Changing an antibody Fv against a Pseudomonas DUF4325 protein

Our target was a DUF4325 domain-containing protein from Pseudomonas, with this sequence: MEAYTFRHTDLASRTLASRERSSLYKLLSDQDQVVIDLGDVASISESFADELFGVLVLEQGFDFVVNHVKIVNAADDVLRSIAIAMKRRRALAAA

Our starting antibody Fv follows, each chain numbered sequentially, with H: marking heavy-chain residues, L: light-chain residues and no prefix the target's: VH: QVQLQQSGPRLVRPSQTLSLTCAISGDSISKTDSIWSWIRQSPSRGLEWLGRTYYLDEWRNDYAVSVKSRITVNPDTSRNQFTLQLNSVTPEDTALYYCARHYFYESGGTLRLNFYWGQGTLVTVSS VL: QSALTQPASVSGSPGQSITISCTGTSSDGKLDDYVNWYQQHPDKAPKVLLYEVSKRPSGVSSRFSGSKSGNTASLTISGLQAEDQADYHCSSYAGKDTRVFGGGTKLTVL

This is the structural model for those sequences.
């Protein structure tokens, strides 16, 4: 299983996040699971985490994302930022 | 201990702007764990979600399509409140208006939601 | 005019179980997982019973349960009690960060 990477050390652009989300949708249409390797990522902004992972949860549903998208090698603070973005969009959808 | 206290006029003339205020006590409107909403209820249309404001990297708004051209929901952090403005009202805007807080937090990996409602403000739109 | 269809009324006797349906009208014929249920007594604000189909907020009795199949969500009230007599509403995420409500169901406890 080939891991997906963003090829950036600092993830900050909503435009980049939106493009990467579109790429993930294409992979998810072909594969049951996608693995995202964040080993080279030093930082992630709230905006990037929201635009990619938050919007993914909003559009596909929380259960789908946690069952089909796996994140590996992420720094703890990067992983925490992603979890916060996912939680916020889940809450917005449920509100 | 969070309370939502509504205020605003009970009678508004057609074509005017309906303005309502929801004051928060017991917590801050600036918390990122909350979504601040307006919902109304009328006998003919039942419950209608109108819109919300919330902080997600910046203050944001979402509005129902039916009122999007006429509605504004604003946070006021200095007064710890949020407001509803509905422009160009007609008698069809007569309703009981509620403000609400949707508070969310994580417990054991599970998302938990608590909902707080104001007491409602009956607004009549008539000549 | 609501995008969610509920029966106008249901009734049951104390001790029985009843089910209230909430059916979406989306072109996909499916209702997503962001369905809430509300209880409303006369002259009171709605109270959330369930969110995300089946999750109970703190303080809500386990007599209230929820499920979803295809385009229909269901609220089940077991061990029906007189104080359950109220209006019941569903709501769902409606895309583009919006929500819609069902038309409501009046529950009468016989």
């Amino acid at each position: 299983m080939e891991a997906y990477t963003f090829r950036h050390t600092d993830l900050a652009s909503r435009t980049l996040a939106s493009r990467e989300r579109s790429s993930l949708y294409k992979l998810l249409s072909d594969q049951d699971q996608v693995v995202i390797d964040l080993g080279d990522v030093a930082s992630i902004s709230e905006s990037f985490a929201d635009e990619l992972f938050g919007v993914l949860v909003l559009e596909q549903g929380f259960d789908f994302v946690v069952n089909h998208v796996k994140i590996v090698n992420a720094a703890d603070d990067v992983l925490r930022s992603i979890a916060i973005a996912m939680k916020r969009r889940r809450a917005l959808a449920a509100a | 201990q969070v309370q939502l206290q509504q205020s605003g006029p009970r009678l508004v003339r057609p074509s005017q702007t309906l303005s309502l205020t929801c004051a928060i006590s017991g917590d801050s409107i600036s918390k990122t764990d909350s979504i601040w909403s307006w919902i109304r209820q009328s006998p003919s249309r039942g419950l209608e979600w109108l819109g919300r404001t919330y902080y997600l990297d910046e203050w944001r708004n979402d509005y129902a399509v039916s009122v999007k051209s006429r509605i504004t929901v604003n946070p006021d952090t200095s007064r710890n409140q949020f407001t509803l403005q509905l422009n160009s009202v007609t008698p069809e805007d007569t309703a009981l208006y509620y403000c609400a807080r949707h508070y969310f937090y994580e417990s054991g990996g599970t998302l938990r939601l608590n909902f707080y409602w104001g007491q409602g403000t009956l607004v009549t739109v008539s000549s | 005019q609501s995008a969610l269809t509920q029966p106008a009324s249901v009734s049951g006797s104390p001790g029985q179980s009843i089910t209230i349906s909430c059916t979406g009208t989306s072109s996909d014929g499916k209702l997503d997982d962001y369905v809430n249920w509300y209880q409303q007594h006369p002259d009171k604000a709605p109270k959330v019973l369930l969110y995300e189909v089946s999750k109970r907020p703190s303080g809500v009795s386990s007599r209230f349960s929820g499920s979803k199949s295809g385009n229909t969500a269901s609220l089940t009230i077991s061990g029906l009690q007189a104080e359950d007599q109220a209006d019941y509403h569903c709501s769902s995420y409606a895309g583009k960060d919006t929500r819609v409500f069902g038309g409501g169901t009046k529950l009468t406890v016989l």

Every structure and every verdict on binding here came from computation rather than measurement.

We begin with H:Leu56Arg, in CDR-H2, where the leucine rested against the target's Arg88. In predicted binding, the variant fell far short of the starting design, which remained our template, the best design so far. The arginine could not be placed reliably, but a positive charge beside Arg88 was probably repelled.

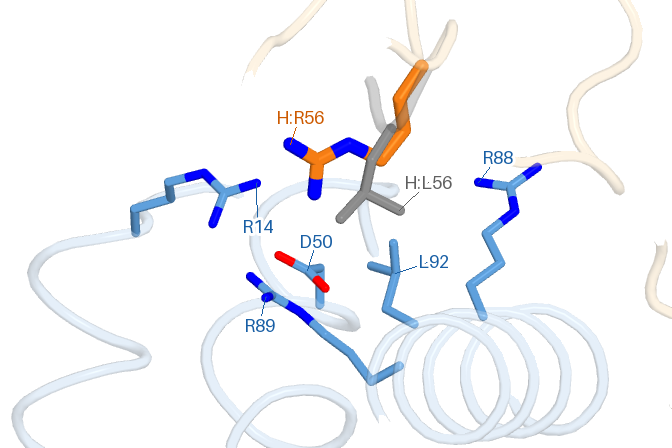
H:Leu56Arg is overlaid on the earlier pose near Arg14, Arg88, Arg89 and Leu92, with the old side chain gray, the new one orange and target residues blue. Throughout, dashed lines are the polar contacts of just the one model drawn; the discussion ignores those that don't recur across predictions.

The second trial was L:Asp32Gly, at a CDR-L1 position with no lasting target contact. Versus the template, it was predicted to bind better, and it was carried forward. The glycine had no lasting contact either, so the contacts did not explain the gain.

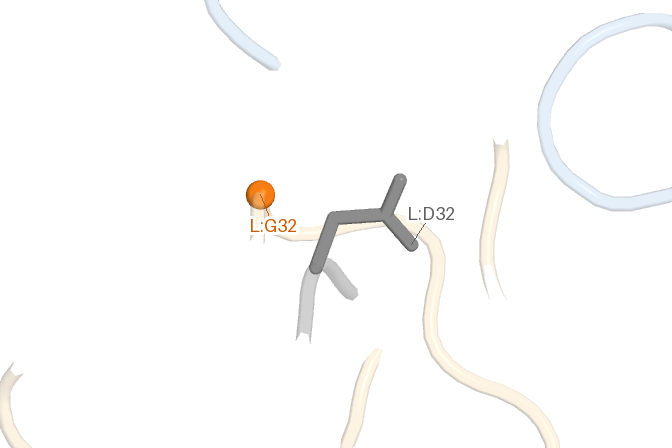
L:Asp32Gly is shown, with no target residue near enough to draw.

Next came H:Ile35Lys with L:Glu52Tyr. The CDR-H1 isoleucine touched Leu92 and Ala95, while the CDR-L2 glutamate lay against Arg90 and formed a salt bridge with it. What we got was a steep decline in predicted binding, and both changes were dropped. Neither new residue had a trustworthy placement. Putting a charge on a nonpolar patch could have hurt, as could removing the salt bridge.

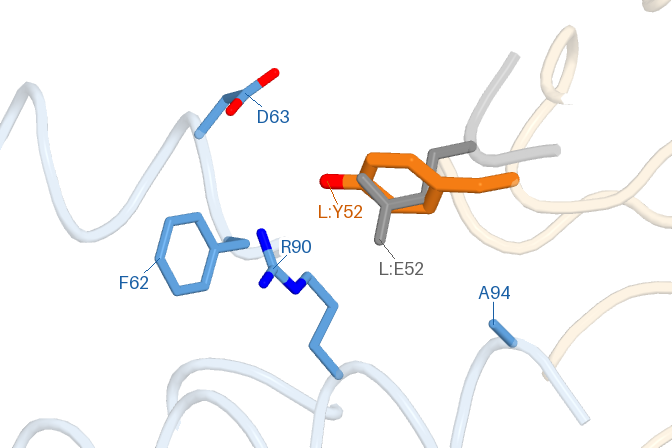
L:Glu52Tyr is shown with Phe62, Asp63, Arg90 and Ala94.

The fourth trial, H:His102Tyr, took us to CDR-H3, where the histidine touched Ala94 and Ala95 and hydrogen-bonded to the Ala95 backbone. The change left modelled affinity about the same, so the template stood. Tyrosine kept only the packing against Ala95, while H:Ile35 picked up Ala91. That hydrogen bond was apparently dispensable.

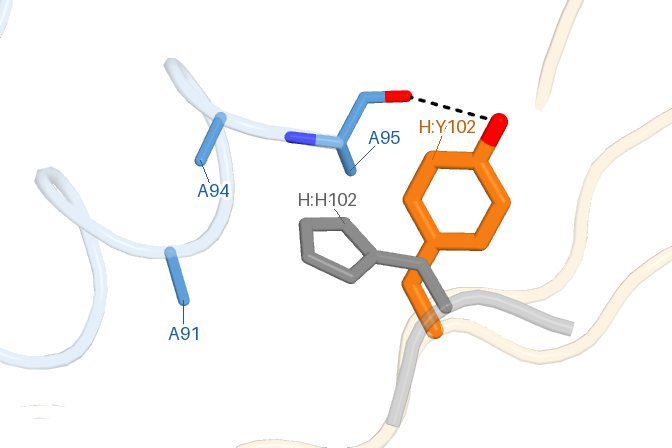
H:His102Tyr is shown with Ala91, Ala94 and Ala95.

The fifth trial combined H:Tyr54Arg, H:Leu56Tyr and L:Asn36Phe. In CDR-H2, the old tyrosine touched Leu92 and the leucine Arg88; in CDR-L1, the asparagine hydrogen-bonded to the Ala94 backbone. The variant's predicted binding underperformed the template's, and it was set aside. Each new residue kept its predecessor's partner, but phenylalanine could only pack against Ala94. The hydrogen bond to the Ala95 backbone passed from H:His102 to H:Trp49, and L:Glu52 came near the like-charged Asp63. The lost asparagine bond or the extra arginine facing a basic helix may have mattered, though neither was isolated.

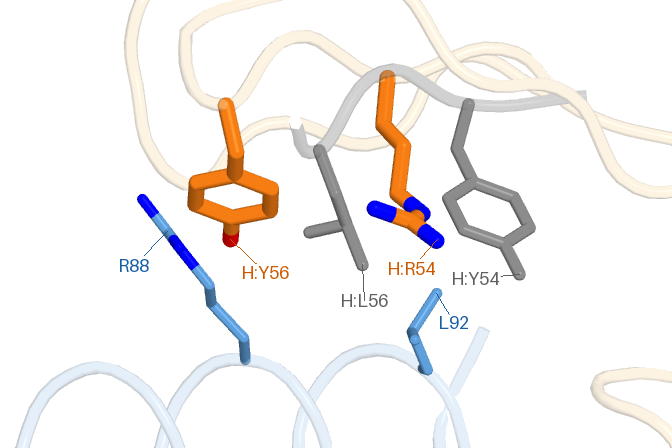
H:Leu56Tyr and H:Tyr54Arg are shown with Arg88 and Leu92.

Then came H:Leu56Phe alone, again replacing the leucine that leaned on Arg88. Compared with the template, it was expected to bind better, and it became the new template. The ring reached both Arg88 and Leu92. Around it, H:Asp57 gained a salt bridge with Arg88, H:Ile35 met Ala91 and H:Phe104 met Lys87, although H:His102 lost its bond to Ala95. A broad, uncharged face probably covered this stretch of helix better. Remember that the similar tyrosine had arrived with two other changes, which could have masked a benefit.

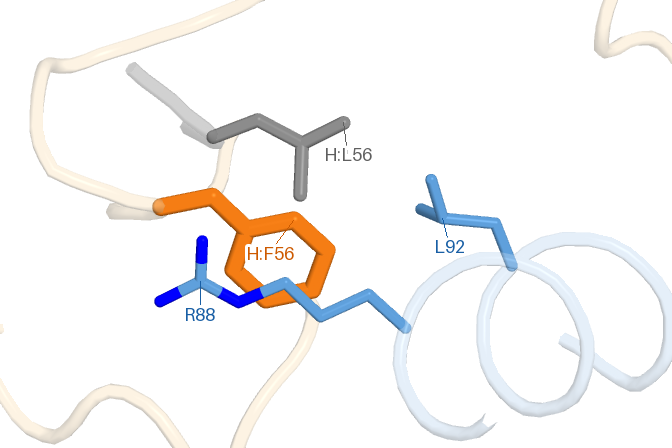
H:Leu56Phe is shown with Arg88 and Leu92.

The seventh trial was H:His102Ile, with the histidine now touching only Ala95. It brought no real shift in computed binding and was not kept. Isoleucine touched Ala95 too; H:Ile35 let go of that residue, while H:Leu111 gained Ala91 and L:Tyr34 gained Ala94. With histidine, tyrosine and isoleucine faring alike, this position looked tolerant.

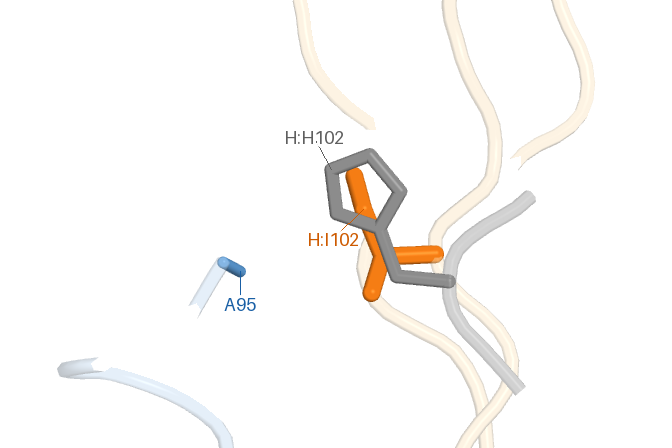
H:His102Ile is shown with Ala95.

The eighth trial joined H:Leu113Phe and H:Phe115Trp in CDR-H3 with L:Tyr34Phe in CDR-L1. H:Leu113 sat against Ala94, which H:Phe115 only grazed. L:Tyr34 hydrogen-bonded to the Val57 backbone and touched Leu58, Gly61, Arg90 and Ala93. Together the changes improved predicted affinity, and all three entered the template. H:Phe113 spread across Arg90, Ala91 and Ala94, whereas H:Trp115 just brushed Ala94 and Ala95. L:Phe34 traded the hydrogen bond for packing on Val57 and kept the other contacts. Broader packing plausibly outweighed a new closeness between the positive H:Arg60 and Arg88, but no single change could be credited.

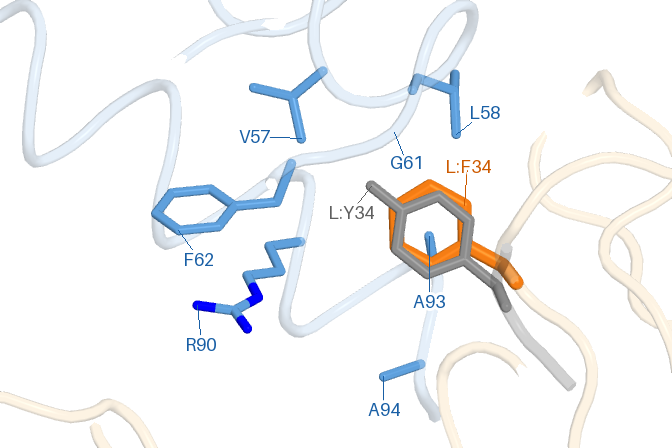
L:Tyr34Phe is shown with Val57, Leu58, Gly61, Arg90 and Ala93.

Over in CDR-L3, the ninth trial paired L:Tyr93Ala with L:Lys96Arg. The tyrosine touched Leu58, and the lysine had no consistent partner. This variant outperformed the template in predicted binding and replaced it. L:Ala93 met the target's Ala93. L:Arg96 formed a salt bridge with Glu51, lay against Val55 and Leu58, and made a backbone hydrogen bond with Arg89, despite the nearby positive charges of Arg14, Arg21 and Arg89. Perhaps removing the bulky ring made room for the arginine, though neither change was tried alone.

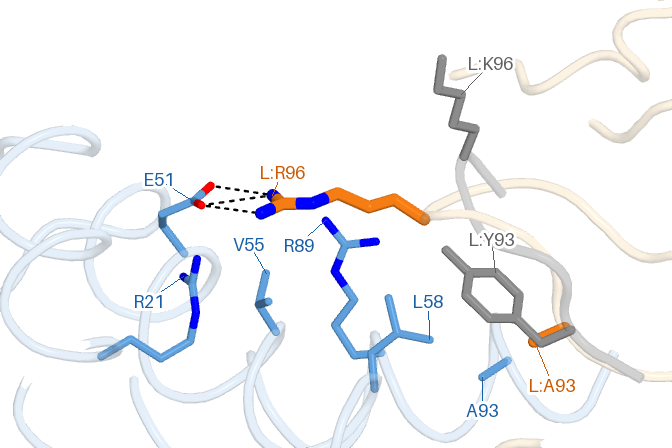
L:Lys96Arg and L:Tyr93Ala are shown with the target's Arg21, Glu51, Val55, Leu58, Arg89 and Ala93.

The tenth trial was L:Glu52Gln. The glutamate packed and formed a salt bridge with Arg90, but it also sat near the negative Asp63. Versus the template, the variant was predicted to bind far worse, and it was discarded. Glutamine merely skimmed Phe62. L:Lys55 lost its salt bridge with Asp63 and L:Phe34 lost Gly61, although H:Trp115 gained a hydrogen bond to the Ala94 backbone. Since glutamine is nearly the same shape as glutamate, the missing charge was the likely cause.

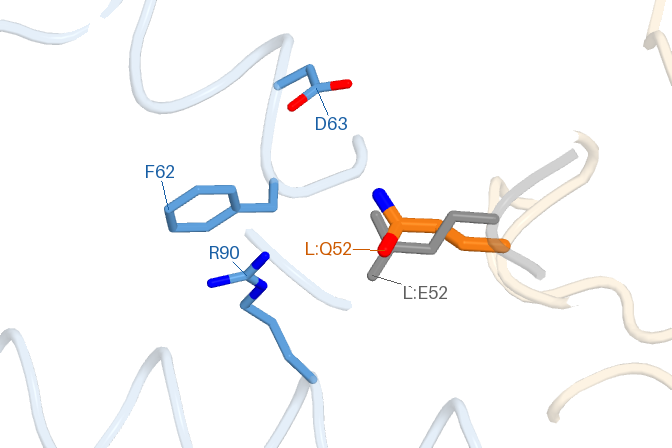
L:Glu52Gln is shown with Phe62, Asp63 and Arg90.

L:Glu52Met then replaced the same partner of Arg90 with a flexible, nonpolar side chain. The result was a large drop in modelled binding, so glutamate stayed. Methionine settled on Ala94 instead of Arg90. CDR-L1 lost its contacts with Val57 and Gly61, while L:Phe34 gained Ala94 and H:Glu106 gained Lys87. Packing elsewhere seemed no substitute for the salt bridge.

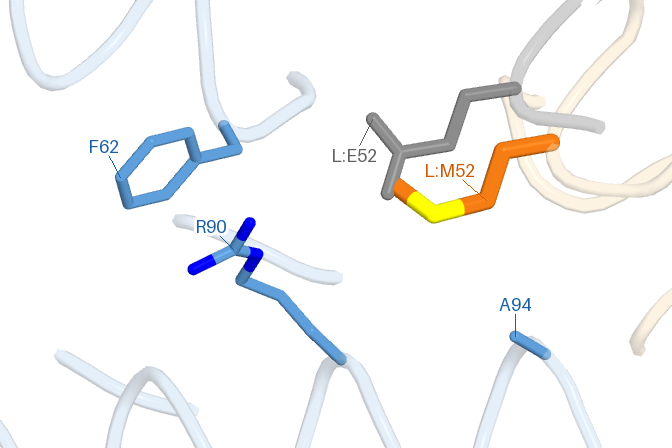
L:Glu52Met is shown with Phe62, Arg90 and Ala94.

The twelfth trial combined L:Phe34Glu with L:Arg99Lys. The phenylalanine touched Val57, Leu58, Gly61, Arg90 and Ala93; the CDR-L3 arginine hydrogen-bonded to the backbones of Ala93 and Ala95 and rested on Ala95. The pair compromised predicted affinity and was not kept. L:Glu34 held only Ala93, and L:Lys99 kept the hydrogen bonds without the packing. L:Ala93 lost its contact, while H:Trp115 bonded to the Ala94 backbone and L:Lys30 reached Glu59. Reduced packing was a plausible cause, but this trial could not divide the blame.

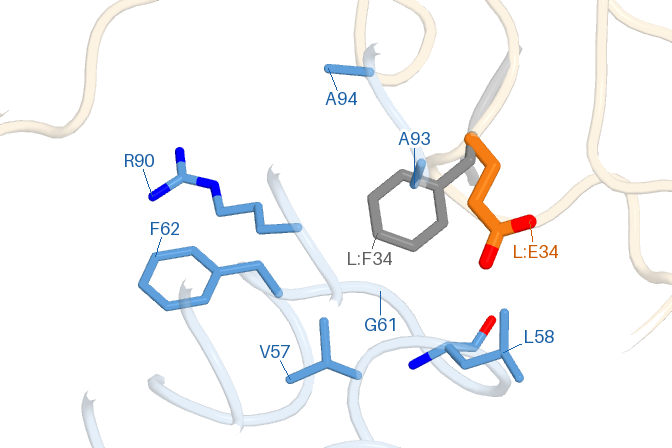
L:Phe34Glu is shown with Val57, Leu58, Gly61, Arg90 and Ala93.

Next was H:Ile35Trp, where the isoleucine nestled among Ala91, Leu92 and Ala95. The variant's computed binding trailed the template's by a wide margin, and isoleucine stayed. Tryptophan kept Ala91 and Leu92 but not Ala95. H:Phe56 also lost Leu92, and H:Asp57 its salt bridge with Arg88. The large ring probably crowded a snug site and disturbed CDR-H2 next door.

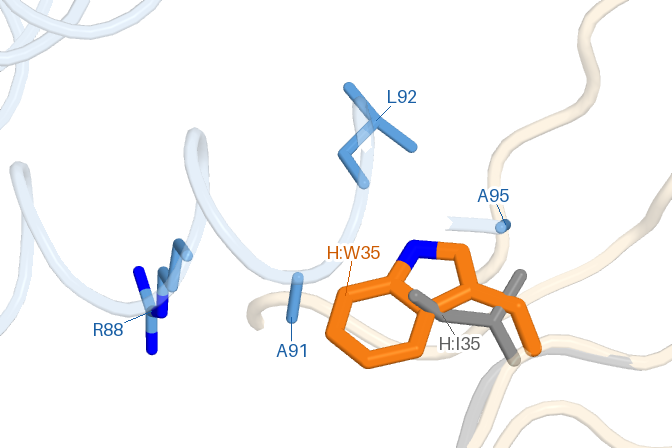
H:Ile35Trp is shown with Arg88, Ala91, Leu92 and Ala95.

The fourteenth trial, L:Asp97Thr, changed a CDR-L3 aspartate that formed a salt bridge with Arg89. It was predicted to bind about as well as the template, which was retained. Threonine made no persistent contact. Notice the contrast with L:Glu52: this salt bridge apparently added little, and the contacts alone did not say why.

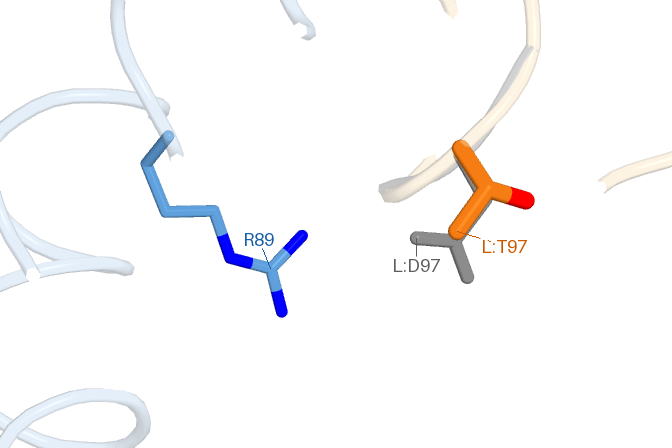
L:Asp97Thr is shown with Arg89.

Back in CDR-H2, H:Arg52Leu replaced an arginine that lay against Leu92 and hydrogen-bonded to its backbone. What followed was a decline in predicted binding, and the change was dropped. Leucine kept the packing but could not make the bond. H:Phe56 lost Leu92, H:Asp57 its bridge to Arg88, and L:Arg96 its bond with Arg89. New contacts, including a hydrogen bond from L:Arg99 to the Leu92 backbone, seemingly did not compensate. The arginine may have helped hold the helix in position for its neighbors.

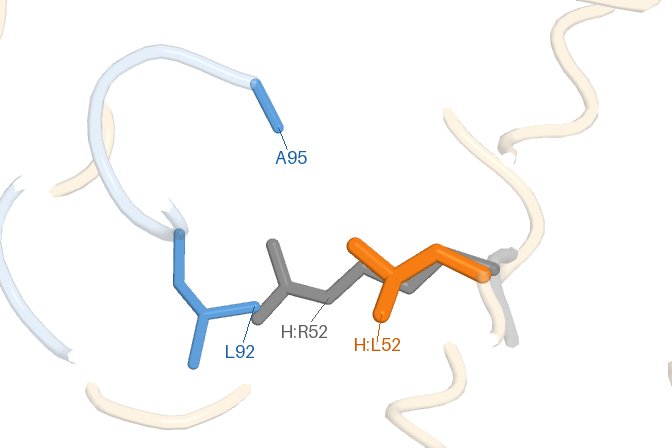
H:Arg52Leu is shown with Leu92 and Ala95.

The sixteenth trial was L:Phe34Glu by itself, replacing the ring that spanned Val57, Leu58, Gly61, Arg90 and Ala93. Introduced into the binder, it weakened modelled affinity, and the template stood. Again glutamate touched only Ala93, L:Ala93 lost its contact and H:Trp115 bonded to the Ala94 backbone. So this change was costly even without L:Arg99Lys, probably because a carboxylate could not cover that largely nonpolar surface.

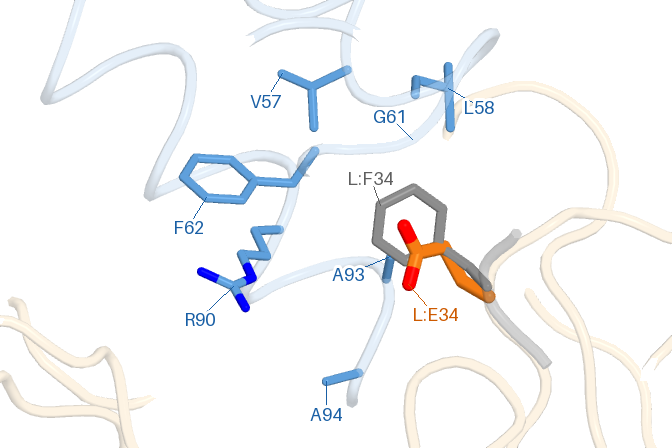
L:Phe34Glu is shown among Val57, Leu58, Gly61, Phe62, Arg90, Ala93 and Ala94.

The seventeenth trial paired L:Asp33His with L:Phe34Tyr in CDR-L1. The aspartate touched Gly61, and the phenylalanine covered the patch we just discussed. The variant's predicted binding roughly paralleled the template's, so neither change was adopted. Histidine touched Gln60 and Gly61 and hydrogen-bonded to the Gln60 backbone. Tyrosine bonded to the backbones of Val57 and Phe62 and kept the ring's packing except on Arg90. The new bonds may only have repaid the cost of taking polar groups out of water.

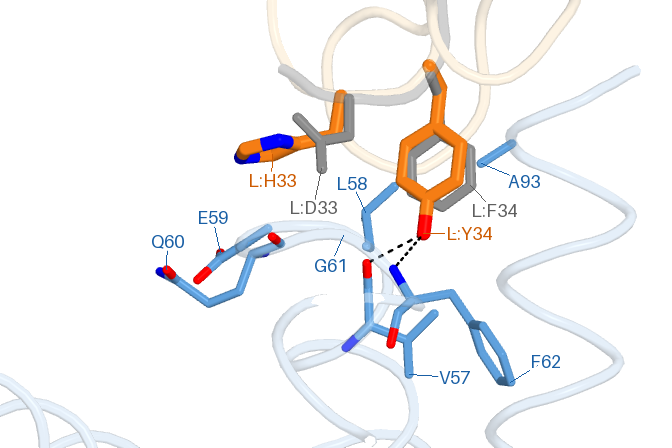
L:Phe34Tyr and L:Asp33His are shown with Val57, Leu58, Gln60, Gly61, Phe62 and Ala93.

The best design overall was therefore the one from the ninth trial, carrying H:Leu56Phe, H:Leu113Phe, H:Phe115Trp, L:Asp32Gly, L:Tyr34Phe, L:Tyr93Ala and L:Lys96Arg. It was predicted to bind far better than the start, with a confidently modelled interface. Here is its sequence: VH: QVQLQQSGPRLVRPSQTLSLTCAISGDSISKTDSIWSWIRQSPSRGLEWLGRTYYFDEWRNDYAVSVKSRITVNPDTSRNQFTLQLNSVTPEDTALYYCARHYFYESGGTLRFNWYWGQGTLVTVSS VL: QSALTQPASVSGSPGQSITISCTGTSSDGKLGDFVNWYQQHPDKAPKVLLYEVSKRPSGVSSRFSGSKSGNTASLTISGLQAEDQADYHCSSAAGRDTRVFGGGTKLTVL

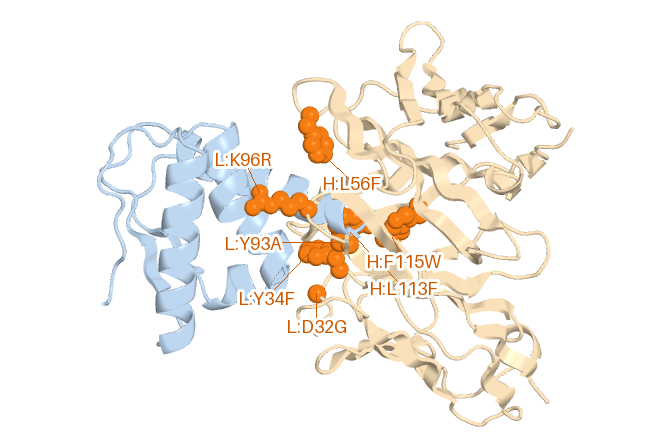
The whole final complex is shown with the target pale blue, the binder pale orange and the side chains that differ from the start as orange spheres.

So what did this target want? The predictions favored a grip on its C-terminal stretch, Lys87 to Ala95, and on the neighboring patch around Val57, Leu58 and Gly61. They favored a negative charge at L:52 for Arg90, a compact hydrophobic residue at H:35, and an arginine at H:52 able to bond to the Leu92 backbone. They also favored phenylalanine at H:56 and an aromatic ring at L:34. Glycine at L:32 helped without a steady contact. A small L:93 with arginine at L:96, and larger aromatics at H:113 and H:115, had support only as parts of combinations, while H:102 and L:97 tolerated the replacements tried.

The predictions argued against neutralizing L:52, placing arginine at H:56, putting glutamate at L:34, swapping H:Arg52 for leucine, or forcing bulk, and possibly charge, into H:35. They also gave no automatic reward for a hydrogen bond or salt bridge: its worth depended on where it sat.